Designing a minibinder against a bAvd-like domain

The target is a bAvd-like domain-containing protein from the Parcubacteria group: MKEEKKEAPIYLKFYLLIKELDKMVENFPKHQKYTLGNQTLEMAWDCIDLVIEANNASFYQKKHKISELSDCFDKLKIRLRMSQELGLISTGQFAHIQSEYMSEIGEMIGGWWKWSLDPKNNKKIISYEYI

The starting binder has 67 residues: SELQEELARLQRQYKMHSAAKKQLQDKKESEGEHAERLQKLINLAQNIIDGLETEIKETVAKIKAAQ

The two are predicted to dock like this:
Amino acid sequence: MKEEKKEAPIYLKFYLLIKELDKMVENFPKHQKYTLGNQTLEMAWDCIDLVIEANNASFYQKKHKISELSDCFDKLKIRLRMSQELGLISTGQFAHIQSEYMSEIGEMIGGWWKWSLDPKNNKKIISYEYI
Amino acid sequence: SELQEELARLQRQYKMHSAAKKQLQDKKESEGEHAERLQKLINLAQNIIDGLETEIKETVAKIKAAQ
Repeated sequence: MKEEKKEAPIYLKFYLLIKELDKMVENFPKHQKYTLGNQTLEMAWDCIDLVIEANNASFYQKKHKISELSDCFDKLKIRLRMSQELGLISTGQFAHIQSEYMSEIGEMIGGWWKWSLDPKNNKKIISYEYI
Repeated sequence: SELQEELARLQRQYKMHSAAKKQLQDKKESEGEHAERLQKLINLAQNIIDGLETEIKETVAKIKAAQ
């Protein structure tokens, strides 16, 4: 990741995403609300939990936790795509979520993972620029 | 200098995480339904802020020693 200003850290971006998704899922038909809708919200909270775990992990374990976060985020992406394909969220809502949240979060995870691979960062337990 | 650029980066990160912490605190006070999860996020933000405070202090000391 380059030295660029970011407007919100990853954990705030995920929280704000969850708030937006919660409003959308509220409007799902009942059976999808309690299946795909709730699964999507739980997956997003699991991503937050993995951010916390990766932050707390020892340097040698951080890359593994960030990889788990990346996998969880990929599962969230699939569920959001499915929601759009099933007509549960509009193409406009999906585009908004992608541009406001998912693209930037993905870049931050990728940058954090690359940071974790560099042994020169062994003395820095916290990656301020990528969280 | 390189140290002054590093200090500026740390100060920007400090401001960003402090603002995020405040936003999460305000939401916790107005929204009770996720209070435990919001507190976890507030604790994460505070952990990052504490680390930044330490690094800022060390960087300032290095700048003063070089002058």

The binder lays two helices across a largely hydrophobic site. Target P9, Y11, L12 and Y15 form its middle, W45, I48 and I52 meet the second helix, and Y128 sits on a loop that both helices touch. All structures and outcomes here are computed, not measured.

Tell me whether E31->W + L41->W leaves the binder gripping the target better or worse than the starting design.

Result: Far worse, by prediction. In the starting binder, loop residue E31 hydrogen-bonds to target Y15 and forms a salt bridge with K19, while L41 on helix 2 rests against target Y15 and I48. The mutant cannot be placed reliably. Lost polar bonds and crowding are both plausible causes, but neither mutation can be singled out.

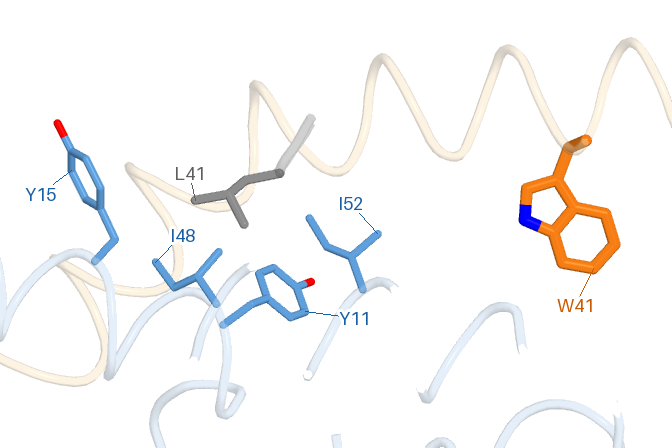
L41->W is overlaid on the earlier pose, with the old side chain gray, the new one orange and target Y11, Y15, I48 and I52 blue. Here and below, any dashes link polar atoms that lie close in one sampled model; only those that persist from model to model count as bonds in the text.

Would you kindly let me know whether L24->Y is predicted to improve on the starting design?

Result: Yes, an improvement, and this mutant becomes the current lead. On helix 1, the tyrosine keeps leucine's contacts with target Y11 and Y15 but gives up L12. Binder H34 gains a hydrogen bond to target W45, and binder R37 a salt bridge with target D46. An aromatic ring may suit the neighbouring tyrosines, though the distant changes could also contribute.

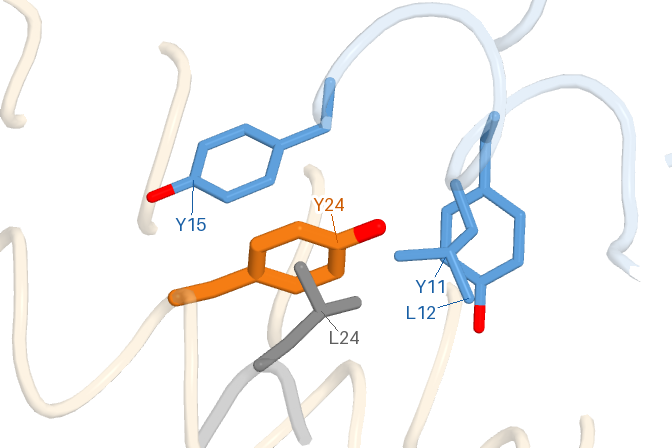
L24->Y is shown beside target Y11, L12 and Y15.

May I ask whether K27->E is bad news for binding?

Result: Yes, it is predicted to be bad news. The lysine on helix 1 only grazes target Y15, whereas glutamate leans on it, hydrogen-bonds to it and pairs with target K19. Elsewhere, the bonds to target W45 and D46 disappear while other contacts form. This mixed exchange does not clearly explain the decline.

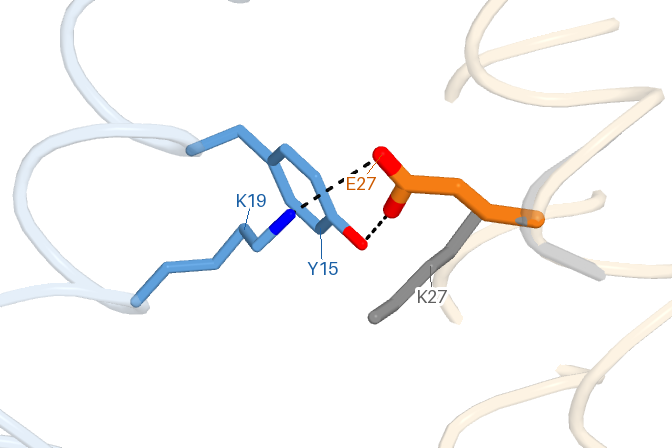
K27->E is shown with target Y15 and K19, the old binder overlaid on the new pose.

How would you describe the impact of Q13->M + Y24->L on binding?

Result: Positive, according to the prediction, and this mutant is now the current lead. On helix 1, Q13 has no lasting contact, but methionine lies against target Y128 and E129. The restored L24 regains target L12, and binder H17 gains a hydrogen bond to the backbone of target Y128. Only M13 now distinguishes the binder from the start, which suggests that its nonpolar contact with the target loop helps.

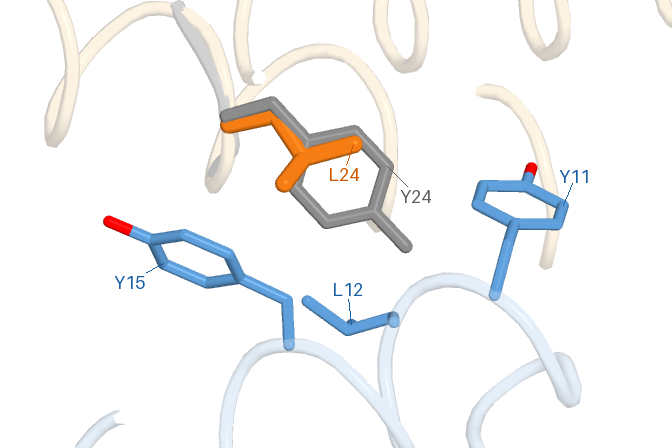
Y24->L is shown with target Y11, L12 and Y15, the old binder overlaid on the new pose.

Characterise the binding outcome of R37->Y + E55->Q.

Result: Predicted binding is about unchanged, so the current lead stays. On helix 2, R37 touches only target W45, while tyrosine also reaches target I48 and I52 and hydrogen-bonds to D49. Binder position 55 rests on target Y128 with or without its charge. The added contacts bring no evident net benefit.

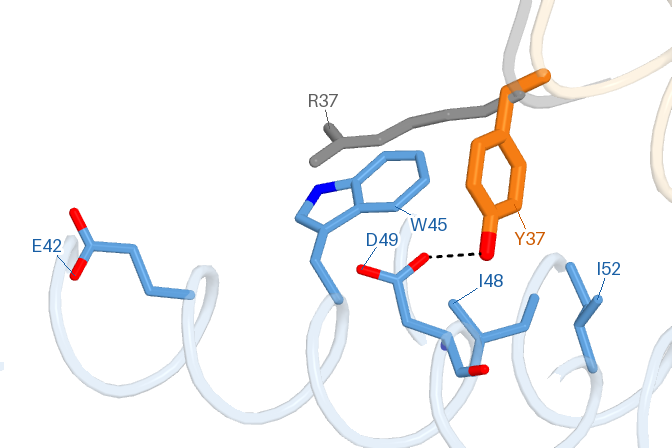
R37->Y is shown among target E42, W45, I48, D49 and I52.

Tell me whether R9->E leaves binding better or worse than in the current lead.

Result: Neither; modelled binding looks about equal. Arginine on helix 1 brushes target E129, and glutamate instead brushes target K5. The position seems too peripheral for its charge to matter.

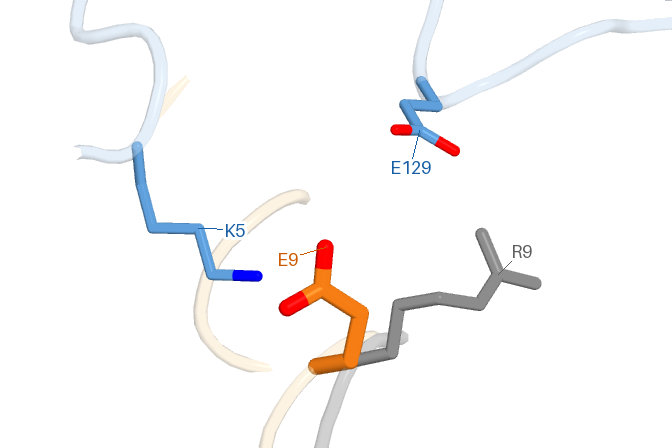
R9->E is shown with target K5 and E129.

Would you let me know whether R37->E is predicted to improve on the current lead?

Result: No, the two are roughly equal. Both side chains lie against target W45 despite their opposite charges, so this contact probably depends on their carbon stems more than their tips.

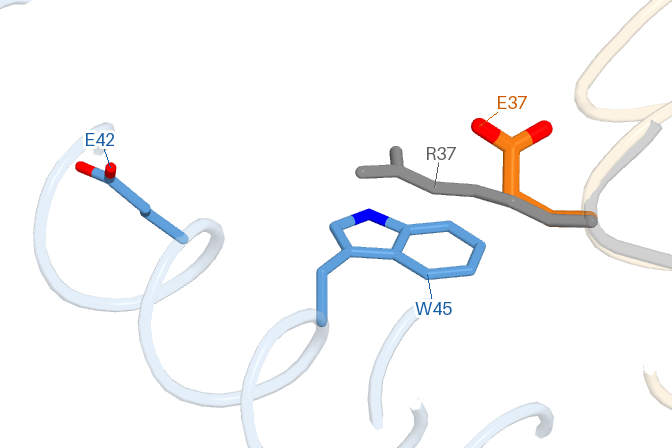
R37->E is shown beside target E42 and W45.

I would like to ask whether E33->H is bad news for binding.

Result: No, it is expected to be neither good nor bad. E33 in the binder's loop sits near the similarly negative target D22. Histidine removes that pairing but finds no steady partner. Any repulsion is presumably mild, perhaps screened by water.

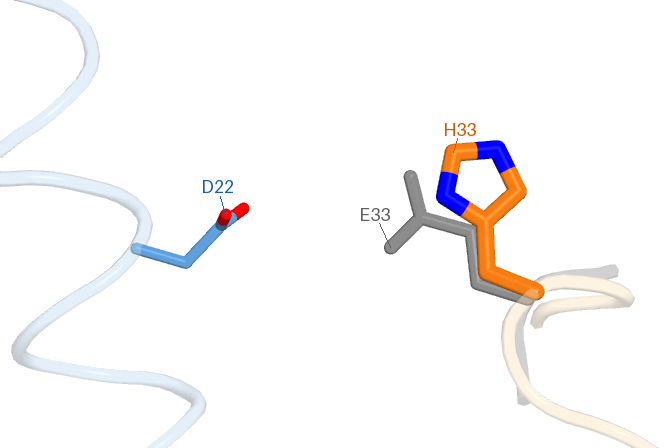
E33->H is shown with target D22.

How would you describe the impact of L24->F + K27->R on binding?

Result: Negligible, as modelled. Like leucine, phenylalanine touches target Y11, L12 and Y15, and arginine takes over lysine's contact with target Y15. Both helix 1 positions keep their character, one hydrophobic and one positive, which may be why little changes.

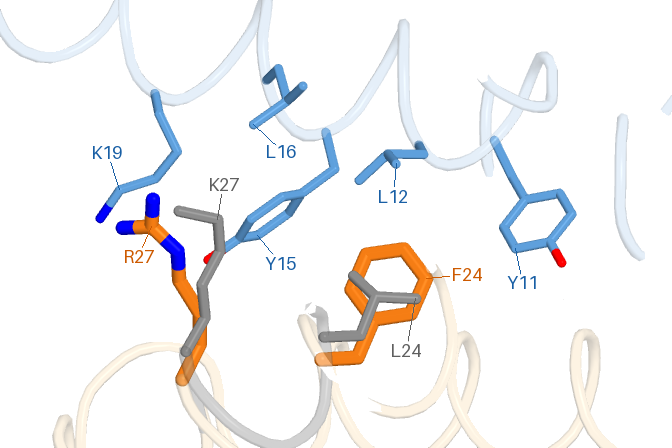
L24->F + K27->R is shown against target Y11, L12, Y15, L16 and K19.

Characterise the binding outcome of A20->W + L41->A.

Result: Predicted binding is severely impaired. A20 on helix 1 nestles against target P9, Y11 and L12, while tryptophan trades Y11 for A8. Alanine at binder position 41 loses target Y15 and I48 and scarcely reaches I52. Hydrogen bonds from binder H17 to the target Y128 backbone and from binder E31 to target Y15 also vanish. Excess bulk at one position, a hollow at the other, or both could be responsible.

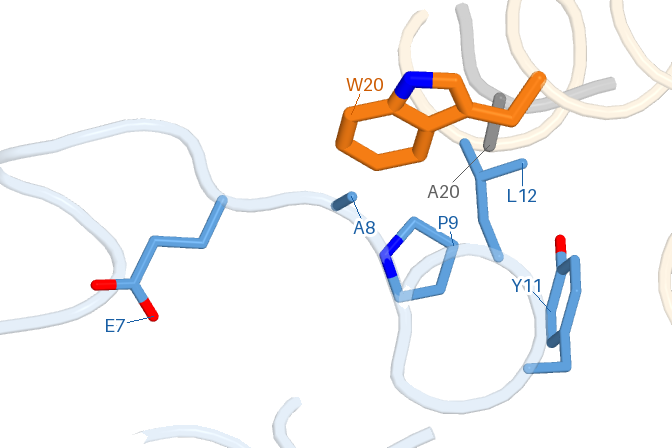
A20->W is shown with target E7, A8, P9, Y11 and L12.

Tell me whether L41->K makes for better or worse binding than the current lead.

Result: Far worse, by prediction. Leucine sits against target Y15 and I48, but the lysine mutant has no dependable modelled position on the target. The likely reason is the cost of burying a charge in a nonpolar patch. This single mutation shows that binder position 41 matters in itself.

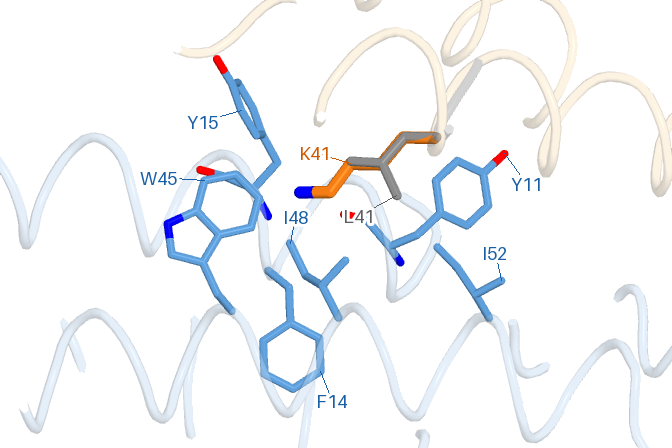
L41->K is overlaid on the earlier pose among target Y11, F14, Y15, W45, I48 and I52.

Could you tell me whether A20->Q is predicted to improve on the current lead?

Result: No, it is a large step backward. Glutamine keeps target Y11 and L12 but loses P9. Binder M13 slips off target Y128, binder H17 loses its hydrogen bond there, and helix 2 picks up contacts with target I125 and I126. A longer, polar side chain appears to displace the binder from a spot that fits alanine, consistent with the mutant carrying tryptophan here.

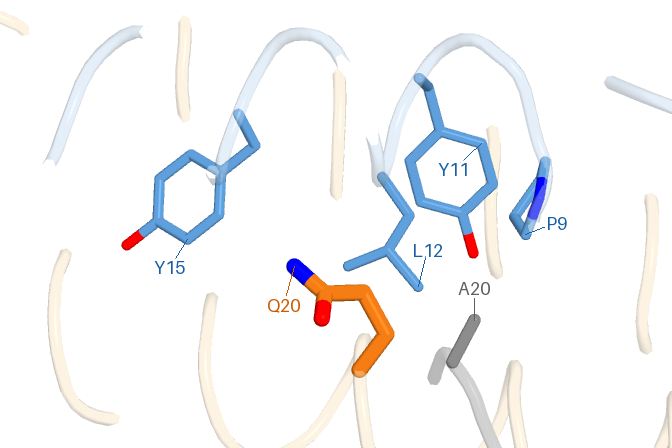
A20->Q is shown beside target P9, Y11, L12 and Y15.

If you don't mind my asking, is L24->E bad news for binding?

Result: Yes, the prediction is very bad news. Leucine spans target Y11, L12 and Y15, whereas glutamate retains only Y11. Since leucine, tyrosine and phenylalanine are all accommodated, this patch seems to want hydrophobic cover and to tolerate a carboxylate poorly.

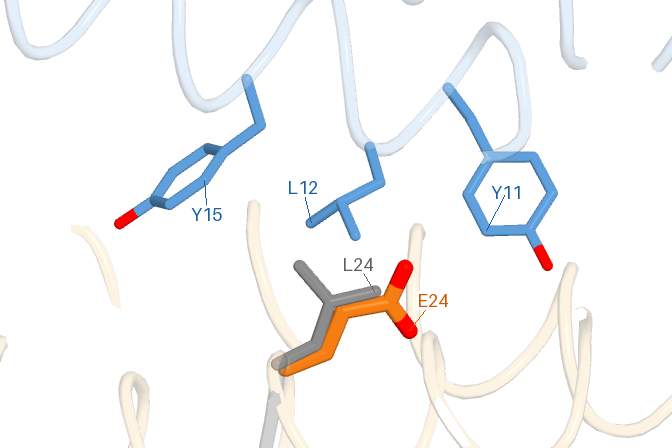
L24->E is shown with target Y11, L12 and Y15.

How would you describe the impact of R37->M on binding?

Result: Most likely negligible, as computed. Methionine keeps the contact with target W45 and adds target I48, while binder L41 reaches target I52. As with tyrosine here, extra nonpolar contact seems to earn little.

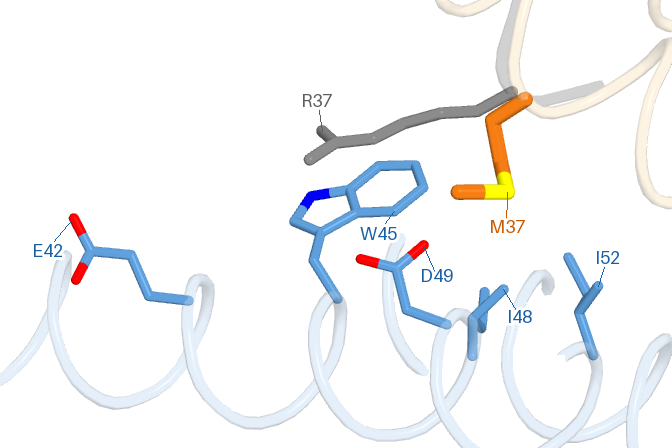
R37->M is shown among target E42, W45, I48, D49 and I52.

Characterise the binding outcome of M13->I + K27->L.

Result: Modelled binding is essentially unchanged. Isoleucine touches target Y128 and E129 as methionine does, and leucine replaces lysine against target Y15. A positive charge at binder position 27 therefore looks dispensable, although glutamate there fares worse.

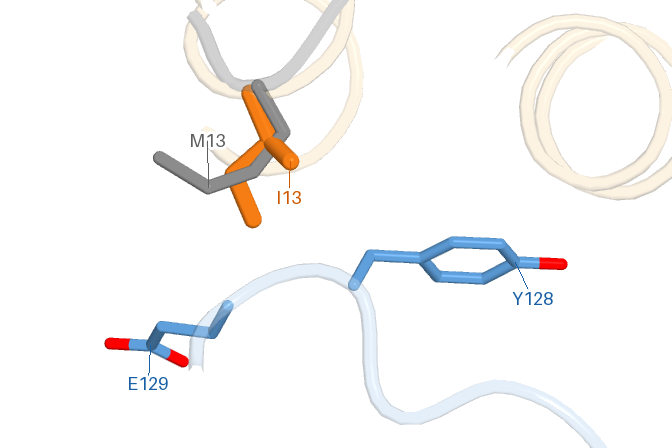
M13->I is shown beside target Y128 and E129.

Tell me whether M13->Q + R37->K leaves binding better or worse than in the current lead.

Result: Neither; predicted binding is about equal. Glutamine loses target E129 but touches Y128 and hydrogen-bonds to its backbone, while binder G51 and E55 lose their hold on that tyrosine. Lysine stays on target W45 and adds a salt bridge with D49. That bridge might offset the loss of methionine, but the two mutations are not separated here.

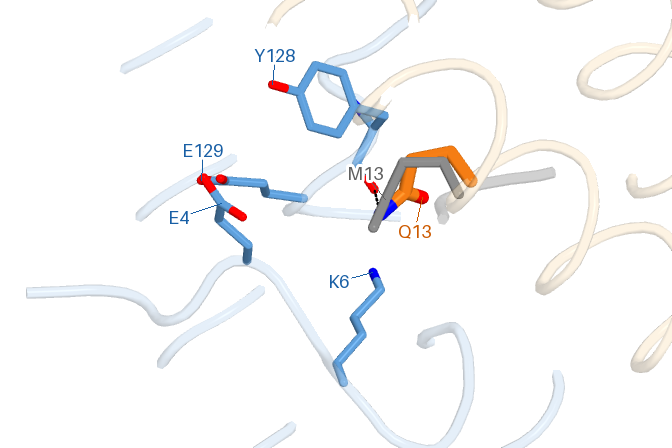
M13->Q is shown with target E4, K6, Y128 and E129.

The best design overall is the current lead, which differs from the start only by Q13->M and is predicted to bind far better: SELQEELARLQRMYKMHSAAKKQLQDKKESEGEHAERLQKLINLAQNIIDGLETEIKETVAKIKAAQ

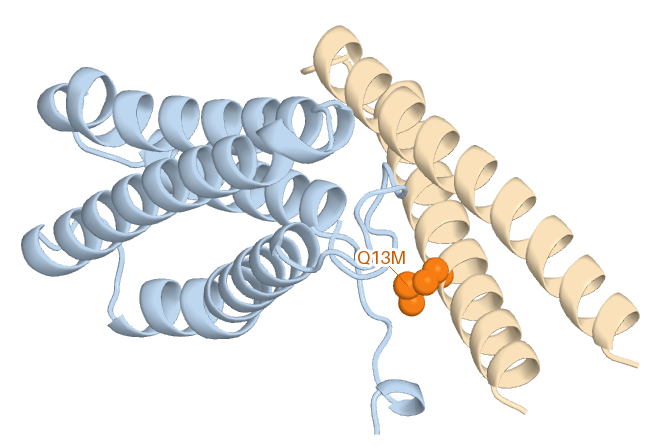
The final complex shows the target in pale blue and the binder in pale orange, with the Q13->M side chain as orange spheres.

The predictions favor a snug hydrophobic centre on the binder: a small alanine at 20 against target P9, Y11 and L12, leucine or an aromatic ring at 24 against target Y11 and Y15, and leucine at 41 against target Y15 and I48. At binder position 13 they favor methionine facing target Y128 and E129, although isoleucine and even glutamine keep pace in double mutants. The best design also retains the polar bonds of binder H17 and E31 and the helix 2 contacts around target Y11 and Y128, none of them tested alone.

Binder positions 9, 33 and 37 tolerate change without rewarding it, and more contacts do not reliably mean better predicted binding. The predictions argue against enlarging binder position 20, putting glutamate at 24 or 27, and bringing a charge such as lysine's into position 41.